# A nanobody against a Streptomyces Rieske domain protein

The target, a Rieske domain-containing protein from Streptomyces: MTHPVDSAVAPSAQVPSVTLKLDDIPERTPHPVTIGRRALLLFRYGDWVYATAARCTHQGVELADGELSGSLLRCPWHGVKFDIRTGARVNQPNCRDLRTFRTEVEDDQVTVYDQAISAPKGATS

The starting nanobody (VHH): EVQLVESGGGLVQPGGSLRLSCAASGVTFDDYIMGWFRQAPGKGREFVATHSVIGGKERTNYADSVKGRFTISRDNAGNSVYLQMNSLRAEDTAVYYCLFLEVEGTDLPTFYDYWGQGTQVTVSS

Here is the predicted structure of the unmutated complex.
């Protein structure tokens, strides 16, 4: 993306959000953020920023210490893997997908919304 | 076969400088993220610096702990990146790993990571 396009999507009335400088998000590293009381993780890959829930869906384990391989995040406990782009679990079919959250990258800033993406394009659906 | 070969590590006094090199072969430099992570004893790998080209847009990104002291650059003619490390401190002591992230796709890109073997940097007071 040679220059971010202004998002036409304004948050719905009262959707909580946080805005960060893109440069403050370390590359390819789980980065904790909080919107109100909701703990999220950000993952920056160049101009893409993905946002997921901070805790594994199965046992509530903190994912900030998870190991990344490409776009897959491995939970540090039982090795459940999630695609951080879509939330899809890869290797445990009886586990729920990880929630992902809407982000918008614009003018070297990223806005993260407390607005879950129910199904990313083509993921579990 | 993708290969990443790091060089330039060594022993240096605090306040000194080193320049690391990472030579890549077997990769295509279409869309990519390339750079450096480091691992100190008893710790996980930590982001240091990246250089990326995605959709023709070039970026550098630095960990807060190294901003202003480290500079990443790329050889325009070759398949190498360099990390100039100035004002070195004891906490910079680590094995430095080269990372190449191959980027495929545009809307929901797939990332493939390749790692070098590492080069030791020791800053001793």
């Amino acid at each position: 993306m040679t220059h971010p396009v202004d998002s036409a999507v304004a948050p719905s009335a009262q959707v909580p959000s946080v805005t960060l400088k893109l440069d403050d998000i370390p590359e390819r590293t789980p980065h904790p953020v909080t919107i109100g009381r909701r703990a999220l993780l950000l993952f920056r890959y160049g101009d893409w920023v993905y946002a997921t829930a901070a805790r594994c869906t199965h046992q509530g384990v903190e994912l900030a210490d998870g190991e990344l391989s490409g776009s897959l995040l491995r939970c540090p406990w039982h090795g459940v893997k999630f695609d951080i782009r879509t939330g899809a679990r890869v290797n445990q079919p009886n586990c729920r997908d990880l929630r992902t959250f809407r982000t918008e990258v614009e003018d070297d800033q990223v806005t993260v919304y407390d607005q879950a993406i129910s199904a990313p394009k083509g993921a579990t659906s | 076969e993708v290969q990443l070969v790091e060089s330039g590590g060594g022993l240096v006094q605090p306040g000194g400088s080193l320049r690391l090199s990472c030579a890549a072969s077997g990769v295509t430099f279409d869309d990519y993220i390339m750079g450096w992570f480091r691992q100190a004893p008893g710790k996980g790998r930590e982001f240091v610096a990246t250089h990326s080209v995605i959709g023709g847009k070039e970026r550098t990104n630095y960990a807060d702990s190294v901003k202003g002291r480290f500079t990443i650059s790329r050889d325009n003619a070759g398949n190498s990146v360099y990390l100039q490390m100035n004002s070195l401190r004891a906490e910079d002591t680590a094995v430095y790993y080269c990372l190449f992230l191959e980027v495929e796709g545009t809307d929901l890109p797939t990332f493939y990571d390749y790692w070098g073997q590492g080069t030791q940097v020791t800053v001793s007071s």

The target site has an aromatic patch of Tyr45, Trp48 and Tyr50, flanked by Arg28 and Arg85, and an acidic edge of Asp47, Asp107 and Asp108. The nanobody's CDR3 covers the aromatics and both arginines, CDR2 meets the acidic edge, and the framework rests against the target loop running from Ile25 to Arg28. Numbering is sequential along each chain.

The structures and binding effects that follow all come from a model, and experiments might disagree. Each step mutates the incumbent, the best nanobody so far, and is judged against it.

## The aromatic patch and the acidic edge

We begin with p.Phe111Tyr, at a CDR3 residue that lies against the target's Tyr45 and Tyr50. Predicted binding is greatly reduced, and the starting design stays. The variant has no reliable docked structure, so its contacts cannot be read. Since the only addition is a hydroxyl, the ring probably sits where there is little room or no partner for a polar group.

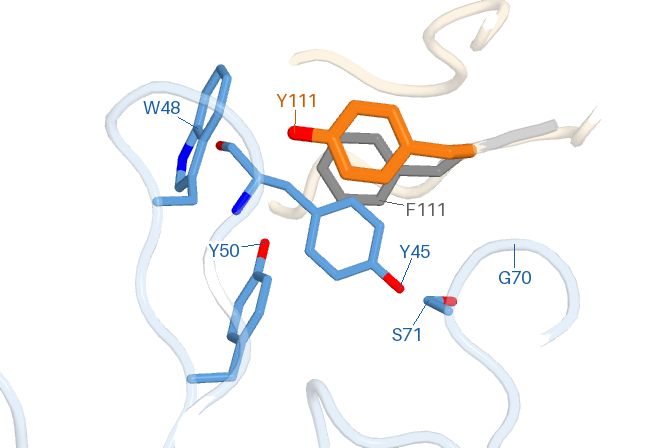
The site of p.Phe111Tyr near target Tyr45, Trp48 and Tyr50, overlaid on the earlier pose, with the old side chain gray, the new one orange and target residues blue. In every panel, a dashed line is a polar contact in that particular model; the discussion ignores those that don't recur across predictions.

The next step, p.Arg59Leu + p.Phe111Trp, changes the same ring along with a CDR2 arginine that forms salt bridges to the target's Asp47 and Asp108. The pair comes out far behind in the prediction and is discarded. No convincing complex emerges. Lost charge pairing or an oversized ring could each be responsible.

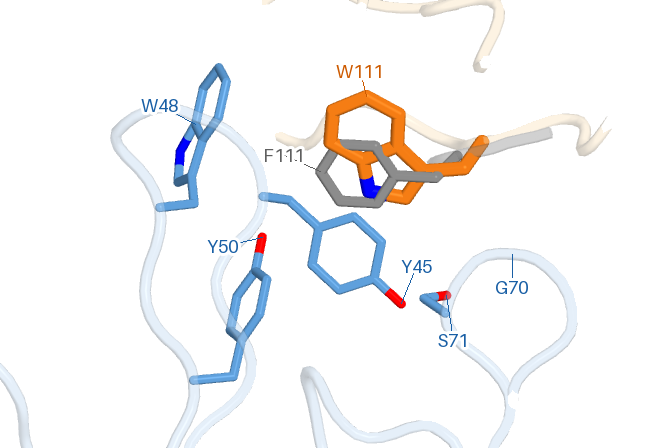
An overlay of p.Phe111Trp on the earlier pose, beside target Tyr45, Trp48 and Tyr50.

With p.Arg59Ser, that arginine changes alone. Besides its salt bridges, it packs against the target's Asp47 and lies near the like-charged Arg44. The variant scores below the incumbent. The nanobody docks differently, with the serine just grazing the target's own Gln59, which suggests that the salt bridges help fix the original orientation.

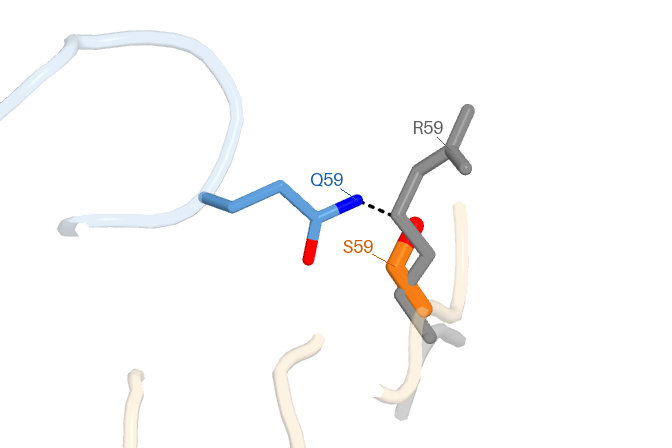
The p.Arg59Ser site near target Gln59, with the old binder laid onto the new pose.

## CDR3 against Arg85 and Tyr45

In CDR3, p.Thr110Ile replaces a threonine that hydrogen-bonds to the target's Arg85. Predicted binding is improved, and this becomes the incumbent. The isoleucine packs against Arg85 instead, and the binder's Arg59 picks up a contact with target Leu22. An arginine's stem offers a nonpolar surface, so packing there may be worth more than an exposed hydrogen bond that water can replace.

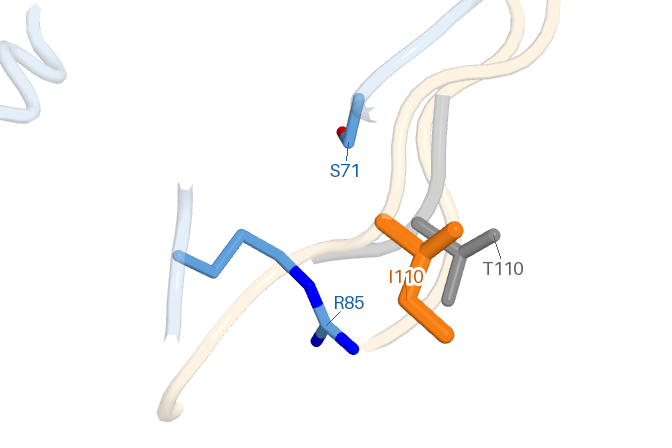
A close view of p.Thr110Ile with target Ser71 and Arg85.

Then comes p.Leu101Phe, at a CDR3 leucine resting on the target's Arg28 and Tyr45. This design is predicted to bind much more weakly and is dropped. The ring keeps both partners, but other contacts shift. The binder's Val103 and Thr106 gain contacts with target Trp48, while its Ile33 leaves Glu27, Ile110 leaves Arg85, and Pro109 loses a backbone hydrogen bond to Tyr50. The larger side chain may unsettle the loop, though the contacts alone hardly explain so large a loss.

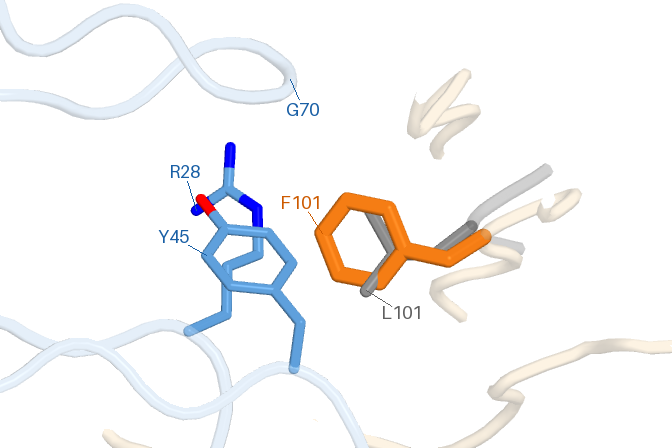
Target Arg28, Tyr45 and Gly70 surround p.Leu101Phe.

The step p.Pro109Gly + p.Ile110Phe alters two neighbours. The proline lies on the target's Trp48 with its backbone bonded to Tyr50, and the isoleucine touches Arg85. The result scores far below the incumbent, which stands. The model cannot place this variant with confidence. Glycine may loosen the loop and phenylalanine may crowd it, but their effects cannot be separated.

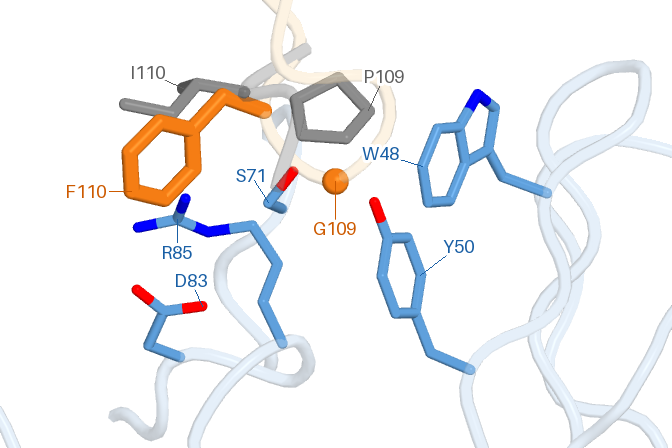
An overlay of p.Pro109Gly + p.Ile110Phe on the earlier pose, near target Trp48, Tyr50 and Arg85.

## CDR1, CDR2 and the surface around Trp48

In CDR1, p.Asp30Ser + p.Asp31Ser removes two acids, neither in steady contact with the target. The variant comes out ahead in the prediction, and both serines are carried forward. They make no steady contact either, but the binder's Ile33 and Ile54 now reach target Gly46, and its Val103 reaches Trp48. Meanwhile, Arg59 stops packing against target Asp47, Pro109 loses its bond to Tyr50, and Ile110 comes off Arg85. The benefit seems indirect, perhaps through loop shape or less negative charge facing a partly acidic site, and neither serine can be credited alone.

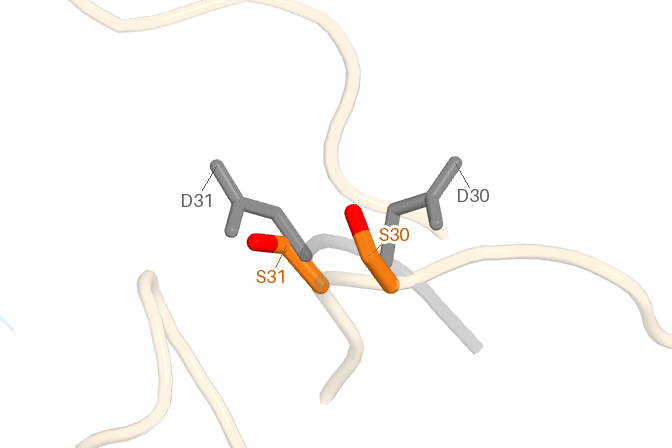
The p.Asp30Ser + p.Asp31Ser sites, with no target residue close enough to draw.

Back in CDR2, p.Arg59Ile replaces an arginine that now pairs with the target's Asp47 and Asp108, hydrogen-bonds to the Asp107 backbone and touches Leu22. Predicted binding is sharply reduced, so the arginine stays. Isoleucine merely packs against Asp47, and the binder's Ile33 and Ile54 both lose target Gly46. Together with the serine result, this argues that the position needs reach and positive charge, despite the target's nearby Arg44.

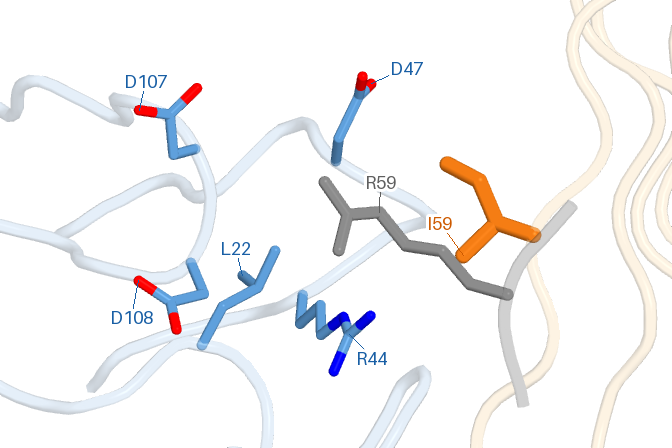
A close view of p.Arg59Ile among target Leu22, Arg44, Asp47, Asp107 and Asp108.

Two CDR3 residues change in p.Pro109Tyr + p.Asp113Tyr. The proline sits on the target's Trp48, its backbone now bonded to Arg85, while the aspartate forms a salt bridge with Arg28. The design falls far behind in the prediction and is set aside. It yields no trustworthy pose. It gives up both a backbone constraint and a charge pair, and either loss could matter.

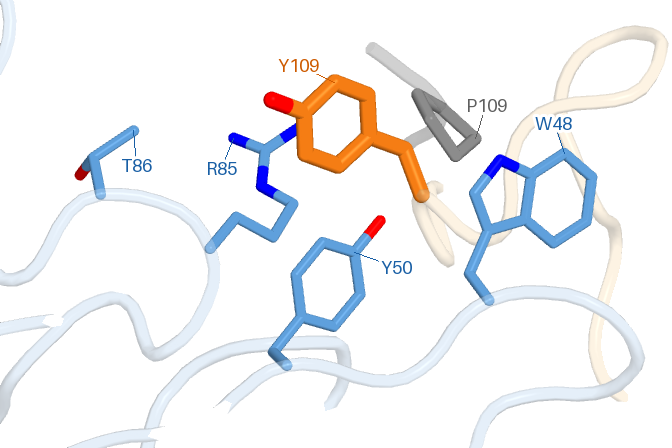
An overlay of p.Pro109Tyr on the earlier pose, by target Trp48, Tyr50, Arg85 and Thr86.

The mutation p.Ile54Asp falls on a CDR2 side chain that covers the target's Gly46, Asp47 and Trp48. This variant is predicted to bind more weakly, and the incumbent is kept. The packing disappears, and the new carboxylate sits close to target Asp47. Repulsion probably adds to the cost of losing a nonpolar contact.

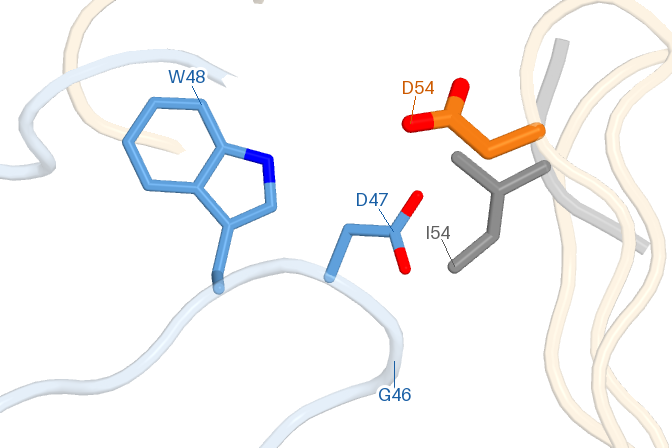
Target Gly46, Asp47 and Trp48 lie beside p.Ile54Asp.

With p.Gly105His, a side chain is added in CDR3 where glycine only brushes the target's Trp48. The design scores above the incumbent and takes its place. The histidine packs against Trp48, although the binder's Thr106 loses a backbone hydrogen bond to that residue and its Ile33 leaves target Tyr45. Covering more of the tryptophan with a flat ring plausibly outweighs those losses.

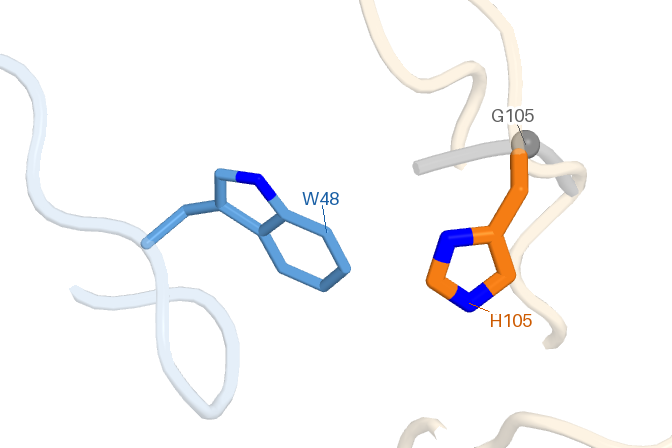
A close view of p.Gly105His next to target Trp48.

## CDR3 from Arg28 to Arg85

In p.Leu99Lys + p.Phe111Trp, the leucine being replaced touches the target's Arg28, and the phenylalanine now contacts Tyr45, Trp48 and Tyr50. Predicted binding is much reduced, and neither mutation is kept. The docking is too uncertain to interpret. Lysine would put positive charge beside an arginine, and tryptophan may be too large for the space among the aromatics.

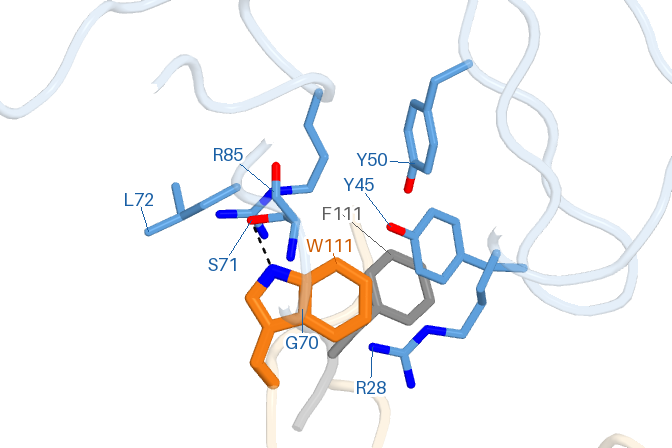
The p.Phe111Trp site with target Arg28, Tyr45, Tyr50 and Arg85.

Next, p.Pro109Glu + p.Phe111Leu changes the proline on the target's Trp48 and the ring within the aromatic patch. This pair scores far below the incumbent and is dropped. The model finds no dependable binding mode. Glutamate would be a poor cover for tryptophan, and leucine lacks a flat aromatic face, so either may contribute.

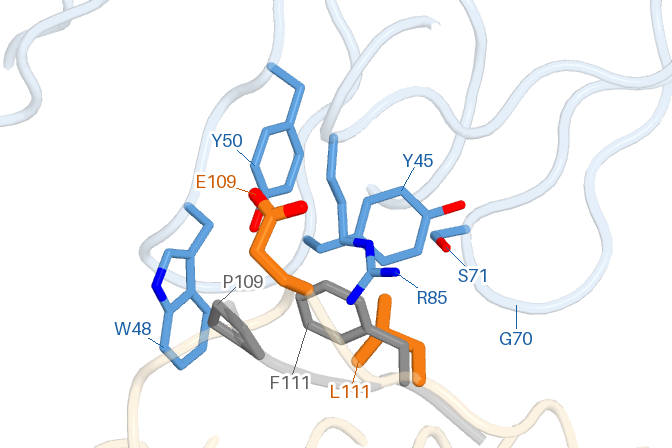
An overlay of p.Pro109Glu + p.Phe111Leu on the earlier pose, near target Tyr45, Trp48, Tyr50 and Arg85.

On its own, p.Asp113Tyr replaces the aspartate that pairs with the target's Arg28, touches Ser69 and hydrogen-bonds to the Gly70 backbone. The variant is predicted to bind far more weakly, so the aspartate remains. No well-defined complex results. A small carboxylate can serve both the arginine and a backbone amide, which a bulky neutral ring probably cannot. This mutation could also have been enough to account for the earlier double tyrosine result.

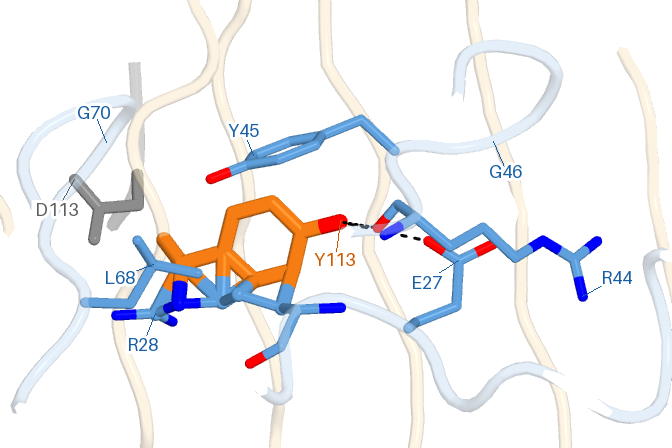
A close view of p.Asp113Tyr with target Arg28, Tyr45, Leu68 and Gly70.

The step p.Leu101Arg + p.Leu108Thr takes one leucine off the target's Tyr45 and another off Arg85, to which the Leu108 backbone also hydrogen-bonds. It comes out far behind in the prediction, leaving the incumbent in place. Its position on the target is unresolved. Both mutations make a nonpolar contact more polar, and the new arginine may also be repelled by target Arg28.

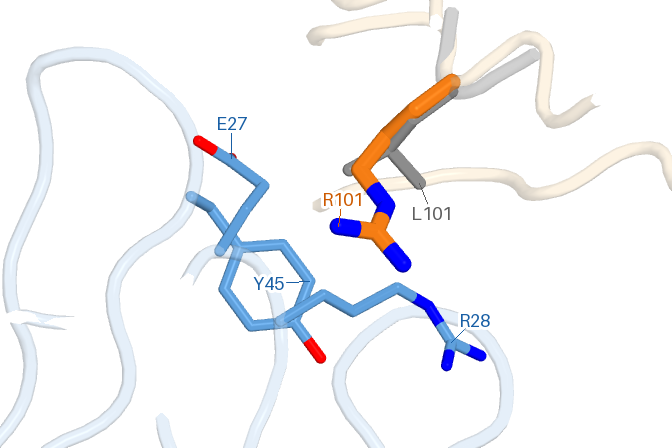
An overlay of p.Leu101Arg on the earlier pose, beside target Glu27, Arg28 and Tyr45.

With p.Leu99Tyr + p.Leu108Gly, the leucines against the target's Arg28 and Arg85 both change. Predicted binding is greatly reduced, and the pair is rejected. Tyrosine still packs against Arg28 and adds a hydrogen bond to it, whereas glycine has no steady contact, losing even the backbone bond to Arg85. That makes the glycine the likelier cause, though neither mutation is tested alone.

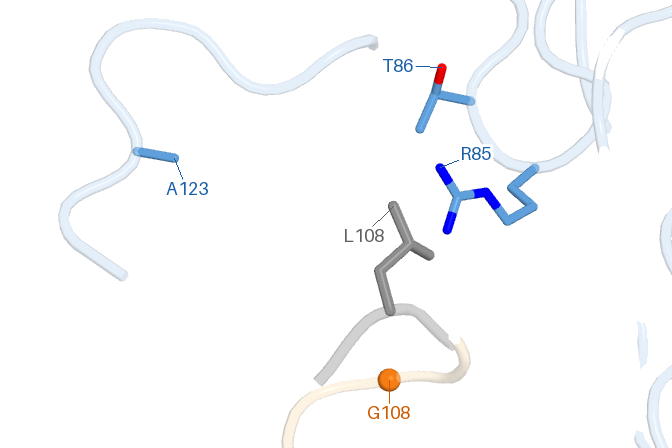
The p.Leu108Gly site with target Arg85, Thr86 and Ala123.

In p.Phe111Met + p.Asp113Leu, aliphatic side chains replace the ring in the target's aromatic patch and the acid paired with its Arg28. The variant scores far below the incumbent and is not kept. It cannot be docked with any certainty. Losing either the ring packing or the salt bridge would fit the single mutations at these positions.

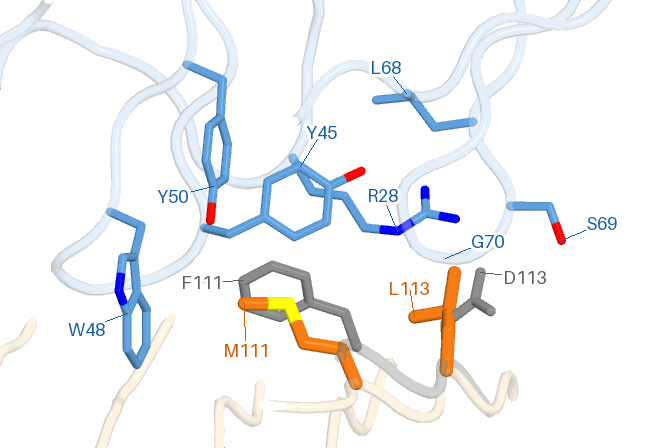
An overlay of p.Phe111Met + p.Asp113Leu on the earlier pose, among target Arg28, Tyr45, Trp48, Tyr50 and Gly70.

## The interface as a whole

The best design carries p.Asp30Ser + p.Asp31Ser + p.Gly105His + p.Thr110Ile. It scores far above the starting nanobody in the prediction, and its interface is modelled with confidence.

Its sequence: EVQLVESGGGLVQPGGSLRLSCAASGVTFSSYIMGWFRQAPGKGREFVATHSVIGGKERTNYADSVKGRFTISRDNAGNSVYLQMNSLRAEDTAVYYCLFLEVEHTDLPIFYDYWGQGTQVTVSS

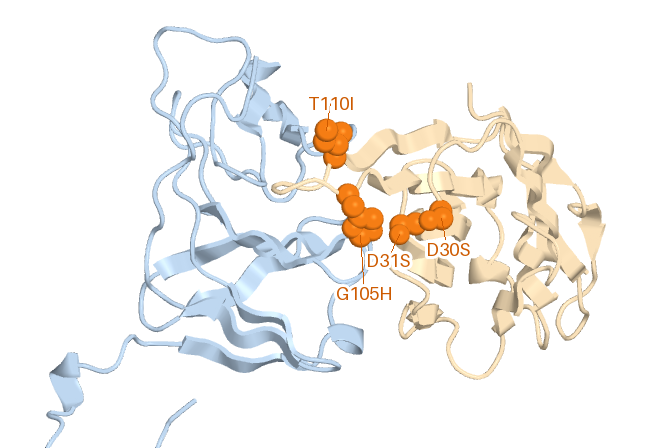
The whole final complex, with the target pale blue, the binder pale orange and side chains that differ from the start as orange spheres.

The predictions favor a binder with phenylalanine at 111 in the target's aromatic patch, arginine at 59 reaching Asp47 and Asp108, and aspartate at 113 meeting Arg28 and the Gly70 backbone. They also favor covering the target's Trp48 with nonpolar or ring side chains, here Ile54, Val103, His105 and Pro109, and keeping Leu101 on Tyr45. The binder's Leu99, Leu108 and Pro109 look worth preserving, though they change only in double mutants. Isoleucine is preferred to threonine at 110, even though its Arg85 contact does not persist, and a pair of serines is preferred to the acids at 30 and 31.

The changes to avoid, in these predictions, are a hydroxyl on the ring at 111, an aromatic ring at 101 or 113, a neutral replacement for Arg59, and an acid at 54 beside the target's Asp47.